The target, an Activator of Hsp90 ATPase homologue 1/2-like C-terminal domain-containing protein: MTFDPTGSESQITLTRTIAAPVEDVFAAWTDPALLEQWQADEVETEPFEGGEYRYFMAGDAEDPTDLVVTGRYIEFVENERLVMSWVASVVGDDDGNAEDGEGQIFVLEIDFREVAGGGTSITIVERGLAHADAESRIFSIEAWSQAIEHLAELME

The starting design, a 93-residue minibinder: SLSPEEILEKIKEYMKELEEYAKDDELSTVSDVNAVTDTYAKLMAFIKMALKLDELKEEAEEYAEEAKKILLEIISITLKNQPSEYLKYYARR

This is the structural model for those sequences.
Amino acid sequence: MTFDPTGSESQITLTRTIAAPVEDVFAAWTDPALLEQWQADEVETEPFEGGEYRYFMAGDAEDPTDLVVTGRYIEFVENERLVMSWVASVVGDDDGNAEDGEGQIFVLEIDFREVAGGGTSITIVERGLAHADAESRIFSIEAWSQAIEHLAELME
Amino acid sequence: SLSPEEILEKIKEYMKELEEYAKDDELSTVSDVNAVTDTYAKLMAFIKMALKLDELKEEAEEYAEEAKKILLEIISITLKNQPSEYLKYYARR
Repeated sequence: MTFDPTGSESQITLTRTIAAPVEDVFAAWTDPALLEQWQADEVETEPFEGGEYRYFMAGDAEDPTDLVVTGRYIEFVENERLVMSWVASVVGDDDGNAEDGEGQIFVLEIDFREVAGGGTSITIVERGLAHADAESRIFSIEAWSQAIEHLAELME
Repeated sequence: SLSPEEILEKIKEYMKELEEYAKDDELSTVSDVNAVTDTYAKLMAFIKMALKLDELKEEAEEYAEEAKKILLEIISITLKNQPSEYLKYYARR
């Protein structure tokens, strides 16, 4: 039984081919040192099924808000697939931690496939109620596109 | 060391906990997601133990499929309960 948690098309999908071996592209999604080069400023991971992860994303002049992303690897199939819970929270003023009960929850599915010529095709599906809102969906697509461009630059 | 019966008992215990979360249609918070995924991680640890035992392997595979299904149902409940007013703060990736 396939279950749609948002009732319709509350998701975004991106596909990108990266000119790098699948092992290298997969490692870039799970190794903190690599993640810190394209995804977030500070990263901690337990890179196995059920393991926890945490990203810290500092704000900038345009958006000074710091974000924390936390989650778990729900599925972890080396070089093939990741499914992650992805909880994005703003950092509160009290102690620099996200406030309990505030945050946006997504489920992230990433499939990795070897392609002819030695490259890797990745498909990212991000599910969440935020994507029912077209403006939020556009921002998320743009943000993922920018992040994936950085990943490709790192890998190629 | 745990016997096959003790491993299976733990699997059933954590499956019940996960099923109880699935009955709560008010799940909505970061703390809820963390608690649910913590229970799931513990369950999968015992399932992985059972997968190494020939006598439990088929049953462990069935529990793994069911656990994933239930987890996705729980996440679905949580996603439906999320307030929409914070959407653009979370666009960065």

The site ran across the target's β-sheet, where Ile74, Val87, Ile105 and Val107 offered a nonpolar surface beside Arg72, and continued to a helix bearing Phe139 and Trp144. The binder laid its second and third helices on the sheet, while its C-terminal tail reached toward that target helix and the acidic Asp63 and Glu126. Every structure and every effect on binding described here was a computational prediction, not measured in an experiment. Each mutant was compared with the template, meaning the best design up to that point.

The first mutant, S76A with Q82S and L87Y, was expected to be a weaker binder. In the template, binder Ser76 had rested against target Pro5, and Leu87 in the tail against target Ala130, Asp133 and Ser136. Binder Gln82 had hydrogen-bonded to the backbone of target Gly103 and Ile105, which a shorter serine might not reach. The mutant could not be placed reliably on the target, however, so the cause remained open.

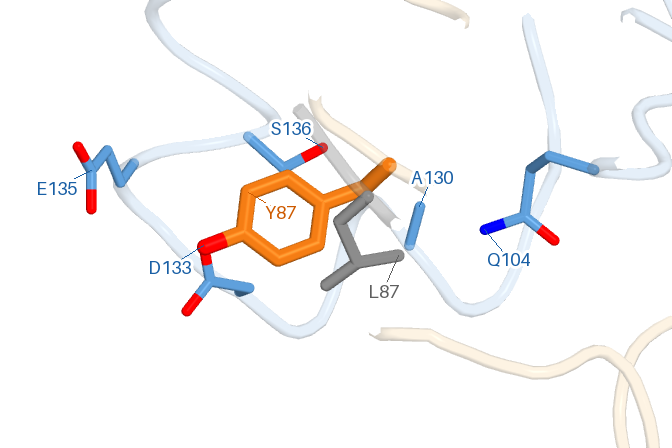
L87Y near target Ala130, Asp133 and Ser136, with the old side chain in gray, the new one in orange and target residues in blue. Here and below, any dashes link polar atoms that lie close in one sampled model; a bond that most other predictions lack is treated as absent in the text.

Y40F, L79E and Y89A together left computed binding about the same. On the second helix, Phe40 sat more firmly against target Ile74 than the tyrosine had. On the third, Glu79 kept the leucine's contact with target Ile105 and hydrogen-bonded to the backbone of Leu129. Ala89 gave up only glancing contacts. The binder shifted and its Gln82 let go of target Ile105, so gains and losses may have cancelled. The template was unchanged.

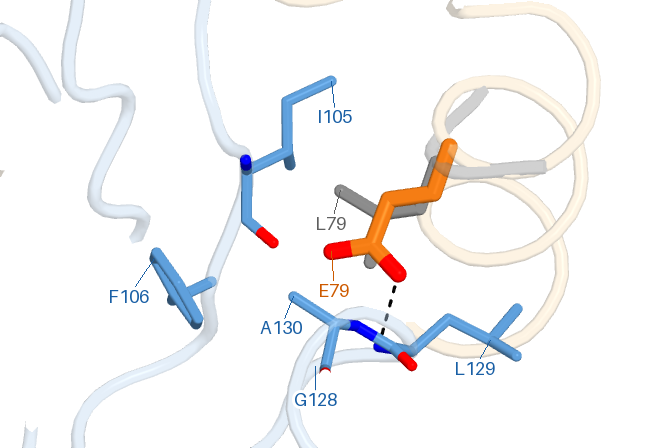
L79E beside target Ile105, Gly128 and Leu129, with the old binder superimposed on the new pose.

The combination of K48N, L71Y and Y89M was predicted to be harmless, but was not kept. Asn48 lacked the lysine's hydrogen bond to the backbone of target Glu49, Tyr71 lay on target Ile74 as leucine had, and Met89 made fuller contact with target Val90. A little more nonpolar packing perhaps offset the lost polar contact.

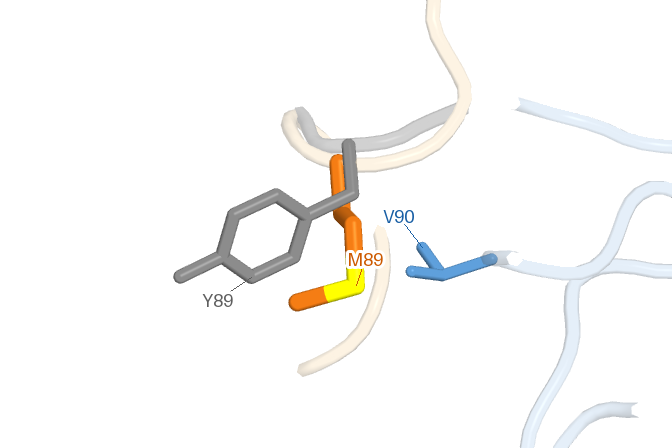
Y89M next to target Val90.

With T29N, D38N and R93K, computed binding went down, and no dependable complex emerged. Binder Thr29 had touched target Gly101, and binder Asp38 had formed a salt bridge with target Arg72 that neutral asparagine cannot make. The terminal Arg93 had paired with target Glu126, hydrogen-bonded to Ser140 and lain against Ala143 and Trp144. Lysine keeps the charge but lacks the flat guanidinium group suited to doing all this at once. Either loss could have mattered.

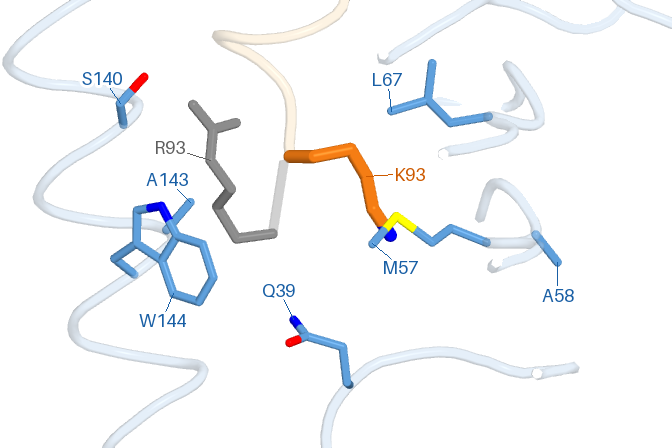
R93K near target Ser140, Ala143 and Trp144, with the mutant superimposed on the earlier pose.

The single mutation L72E was expected to enhance affinity greatly. Leu72, on the binder's third helix, had found no lasting partner, whereas glutamate lay against target Phe3 and hydrogen-bonded to the backbone of Asp4. Elsewhere, binder Lys48 gained a salt bridge with target Glu49 and binder Ile75 reached target Phe3, while a few other contacts lapsed. An idle nonpolar side chain had apparently become a useful polar one at the edge of the site. This mutant became the template.

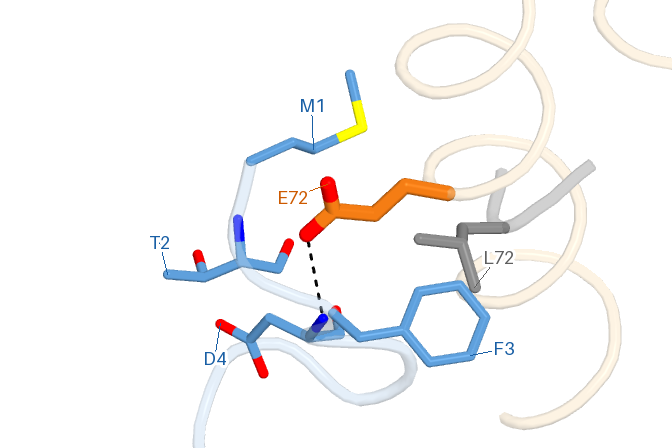
L72E alongside target Met1, Thr2, Phe3 and Asp4.

Reversing that charge with E72K was disfavored by the calculation. Lysine still touched target Phe3 and formed a salt bridge with Glu75, but it lost the bond to Asp4 and came close to the positive Arg81. The bridge from binder Lys48 to target Glu49 also disappeared. The penalty plausibly reflected these particular surroundings more than lysine as such, and the binder kept Glu72.

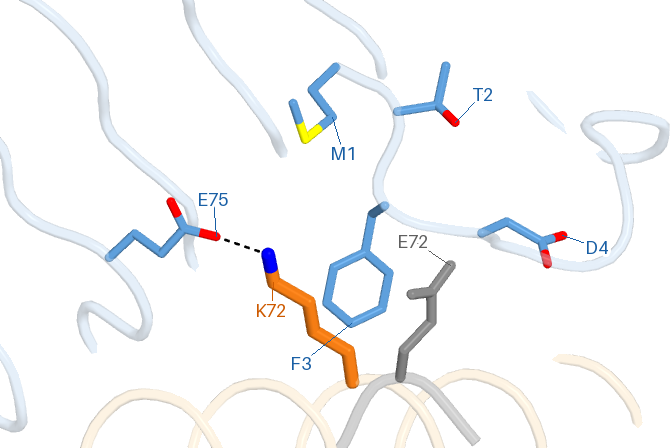
E72K with target Phe3, Asp4 and Glu75.

A mutant carrying A41L, K48T and Q82Y was expected to be a much weaker binder. Binder Ala41 had fitted against target Gly50 and Arg72, Lys48 had paired with target Glu49, and Gln82 had leaned on target Ile105 and Leu129. Added bulk at two contacts and a lost charge were all reasonable suspects, but without a trustworthy model of the complex they could not be told apart.

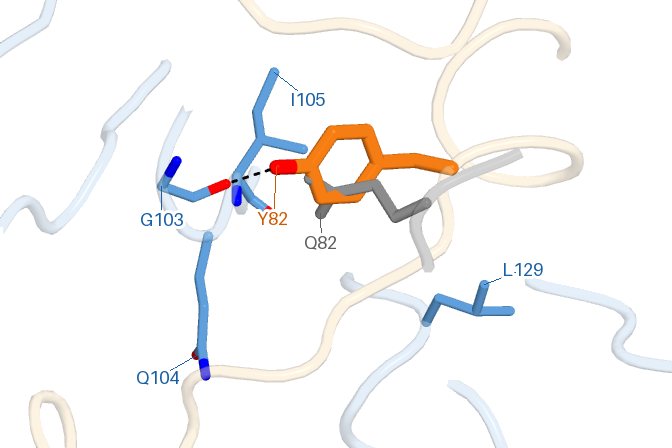
Q82Y among target Gly103, Gln104, Ile105 and Leu129.

D38K, M44K and S76L were predicted to be very harmful as a set, and again the binder's placement was uncertain. Binder Met44 had only brushed target Glu49, and Ser76 had grazed target Asp4 and Pro5. Asp38, though, had been the partner of target Arg72, so lysine there could turn attraction into repulsion. That explanation was not tested separately.

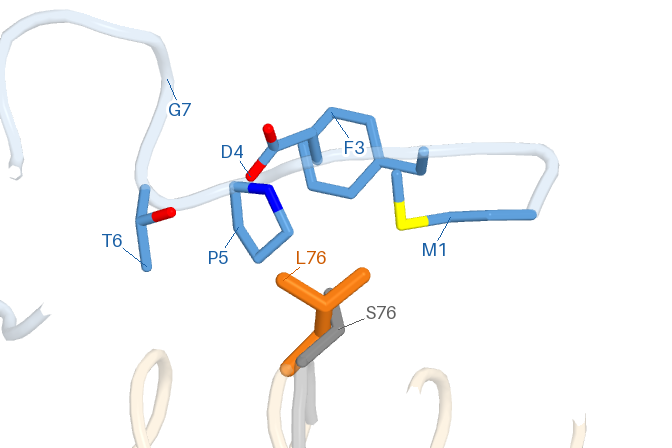
S76L near target Phe3, Asp4, Pro5 and Thr6.

L79Y alone sent computed binding sharply down. Binder Leu79 had nestled among target Ile105, Val107, Arg127 and Gly128, and with tyrosine no convincing bound arrangement was found. The likely reason was that a large, rigid ring did not fit where the third helix met the sheet. Leucine stayed.

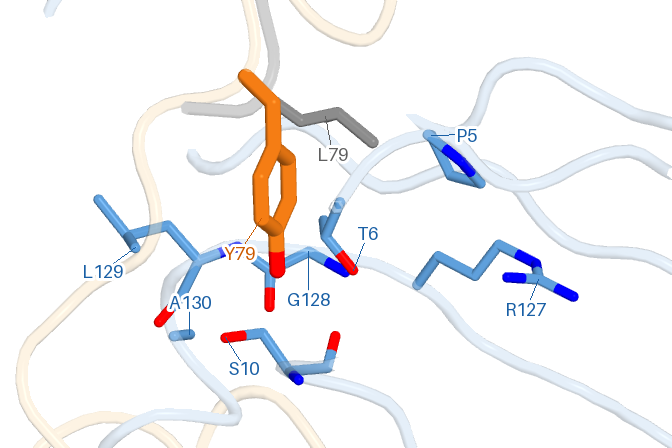
L79Y near target Arg127, Gly128 and Leu129, with the mutant overlaid on the earlier pose.

The mutant with V33F, L71F and L87V was strongly favored by the calculation. Binder Val33 had reached only target Ile105, but Phe33 spread across Ser85, Val87 and Ile105. Phe71 settled on target Ile74, which leucine had hardly reached, and binder position 87 had no persistent contact before or after. The two rings probably covered the sheet more completely, although their separate contributions were unknown. All three mutations entered the template.

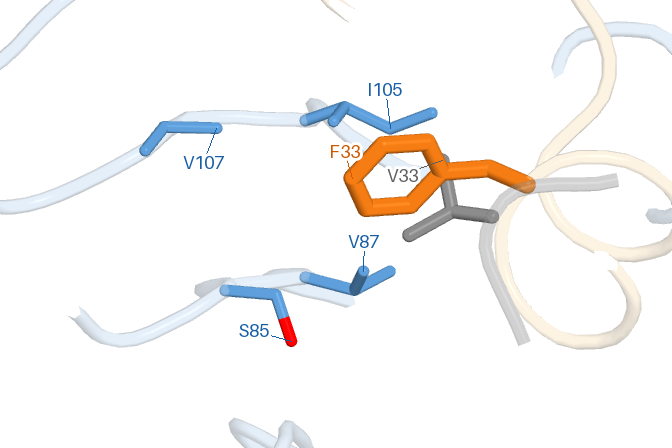
V33F over target Ser85, Val87, Ile105 and Val107.

T37V made no appreciable difference to computed binding. Replacing the threonine hydroxyl with a methyl group turned a faint contact between the second helix and target Arg72 and Ser85 into a steady one. Neighboring binder Asp38 stopped packing against that arginine, possibly evening the balance, and the template kept threonine.

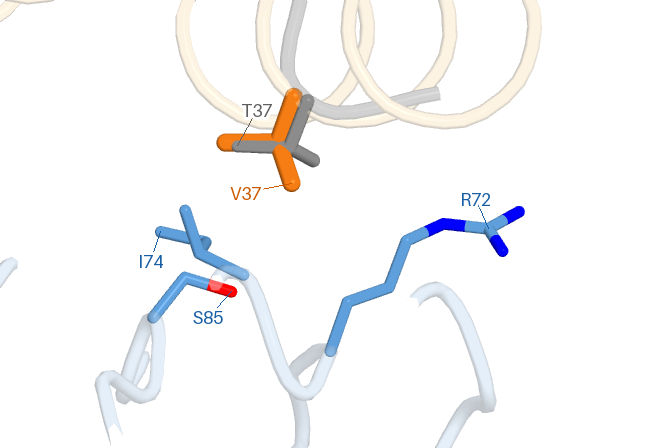
T37V facing target Arg72, Ile74 and Ser85.

When T37V was joined by T29S and I75V, computed binding went up. Val37 again met target Arg72 and Ser85. Ser29 lost the threonine's contact with target Asp100, and Val75 touched target Val107 more lightly than isoleucine had. Meanwhile binder Leu79 gained contact with target Gly128, and binder Lys80 made a backbone hydrogen bond with target His131. Since T37V alone had been neutral, the gain seemed to need at least one of the smaller side chains, which may have let the helices settle differently. All three were carried forward.

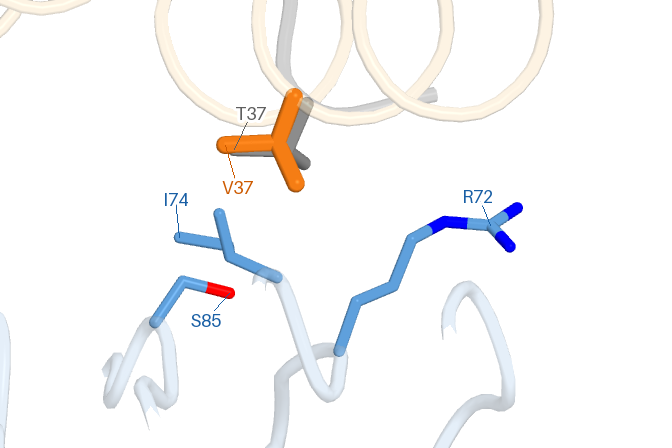
T37V in the triple mutant, with target Arg72, Ile74 and Ser85.

V37A, Y89P and R92K were together expected to reduce affinity. Binder Arg92 had hydrogen-bonded to the backbone of target Met57 and Thr65, paired with Asp63 and rested on Leu67, and lysine kept none of this. Ala37 made only marginal contact with the sheet. Pro89 exchanged target Thr65 and Val90 for Met57, Leu67, Val69 and Ala88, and the binder moved. Loss of the arginine's network was a plausible cause, though not an isolated one, and the template stood.

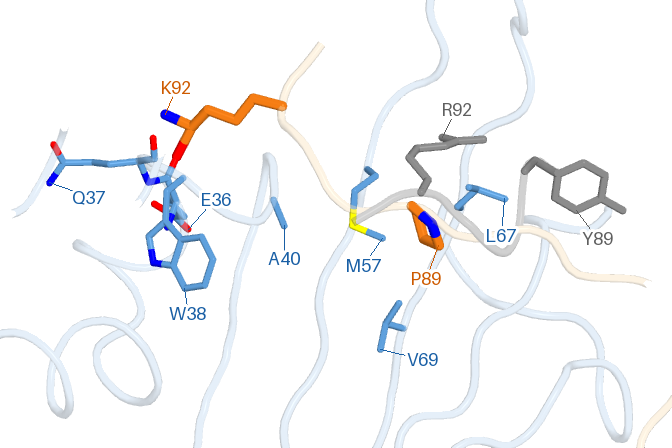
R92K and Y89P with target Met57, Leu67 and Val69, the old binder overlaid on the new pose.

Computed binding fell steeply with L79V, E85D and Y86T, which were not retained. Leu79 had reached target Ile105 and Arg127, whereas the shorter valine touched Gly128 and Leu129, and the bond between binder Lys80 and target His131 vanished. Binder position 85 stayed clear of the target, and Thr86 hydrogen-bonded to target Gln104 where tyrosine had lain against it. The contacts pointed toward position 79 without proving it responsible.

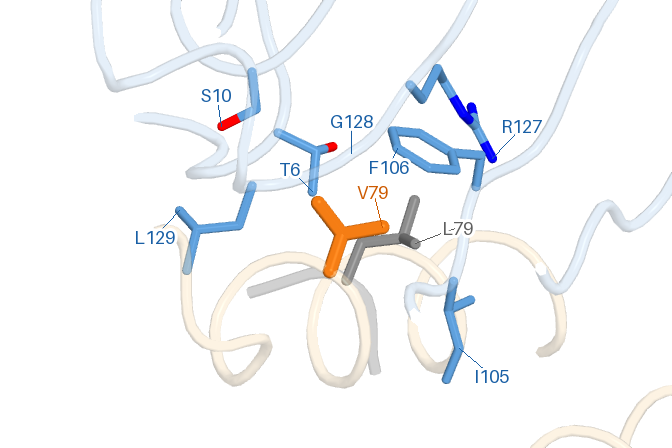
L79V amid target Ile105, Arg127, Gly128 and Leu129.

E72K, made on this later template, was predicted to be harmless. Binder Glu72 now formed a salt bridge with target Arg127, and lysine traded it for contact with target Met1 and Phe3. The same mutation had earlier lowered computed binding, but this time there was no bond to target Asp4 to lose and no close approach to Arg81, which may explain the difference. With nothing gained, glutamate remained.

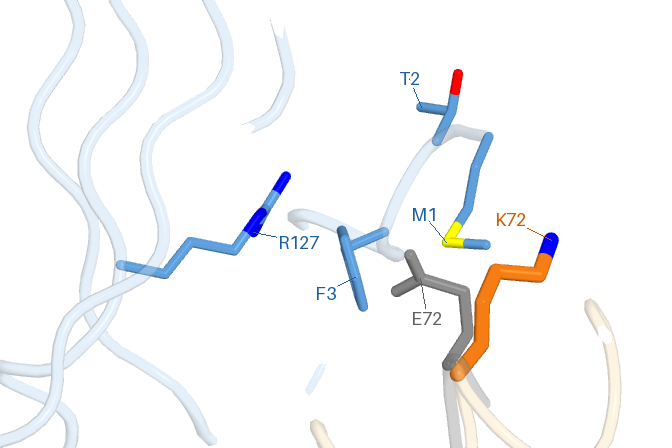
E72K with target Met1, Phe3 and Arg127.

Y86T by itself was neither favored nor disfavored by the calculation. This tail residue once more swapped packing against target Gln104 for a hydrogen bond to it, and the template kept tyrosine. The result suggested that the steep fall with L79V, E85D and Y86T had depended on one of the other two mutations, more probably L79V.

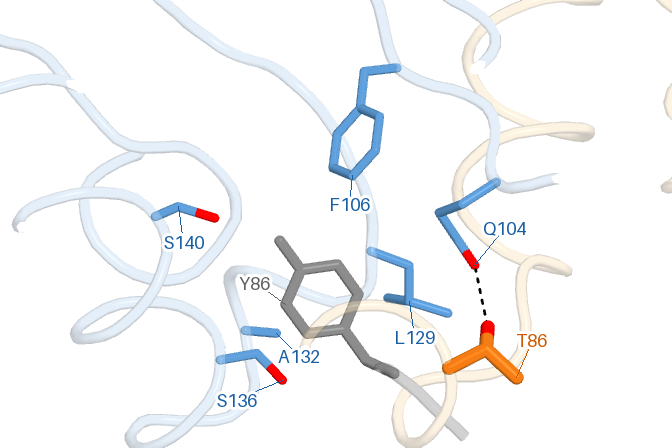
Y86T near target Gln104, Phe106 and Leu129.

The best design overall carried T29S, V33F, T37V, L71F, L72E, I75V and L87V. Its complex was modelled with confidence, and it was expected to be a much stronger binder than the starting design.

Its sequence: SLSPEEILEKIKEYMKELEEYAKDDELSSVSDFNAVVDTYAKLMAFIKMALKLDELKEEAEEYAEEAKKIFEEIVSITLKNQPSEYVKYYARR

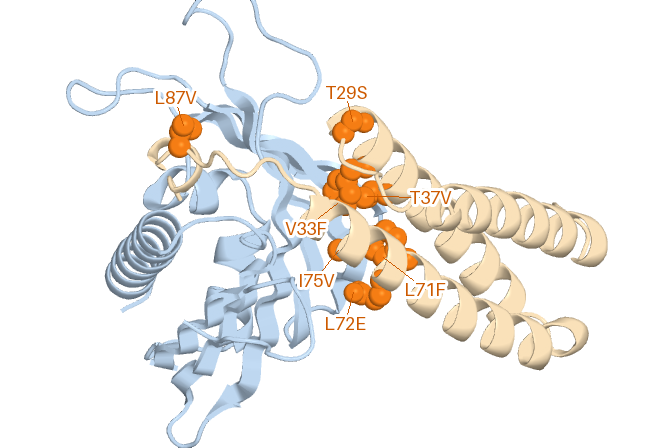
The whole final complex, with the target in pale blue, the binder in pale orange and side chains that differ from the start as orange spheres.

Against this target, the predictions favored broad nonpolar coverage of the sheet: binder Val30 and Phe33 on target Val87 and Ile105, binder Tyr40 and Phe71 on target Ile74, and binder Val37 against target Arg72 and Ser85. Size had to match the location. Aromatic rings were favored jointly at binder positions 33 and 71, but position 79 suited leucine; glutamate was tolerated there in one combination, tyrosine was strongly disfavored, and valine was suspect. At binder position 72, glutamate was far preferable to leucine, while its advantage over lysine depended on the template.

Around that core, the favored designs paired binder Asp38 with target Arg72 and kept binder Gln82 beside target Ile105. In the tail, Tyr90 covered target Leu67 and Val90, Arg92 engaged target Asp63 and nearby backbone, and Arg93 engaged target Glu126 and Trp144. Every mutant that altered binder position 38, 82, 92 or 93 had lower computed binding, although always in company with other mutations. The predictions therefore argued against removing the negative charge at 38, replacing Gln82 or exchanging either tail arginine for lysine, and left more freedom at binder positions 86 and 89.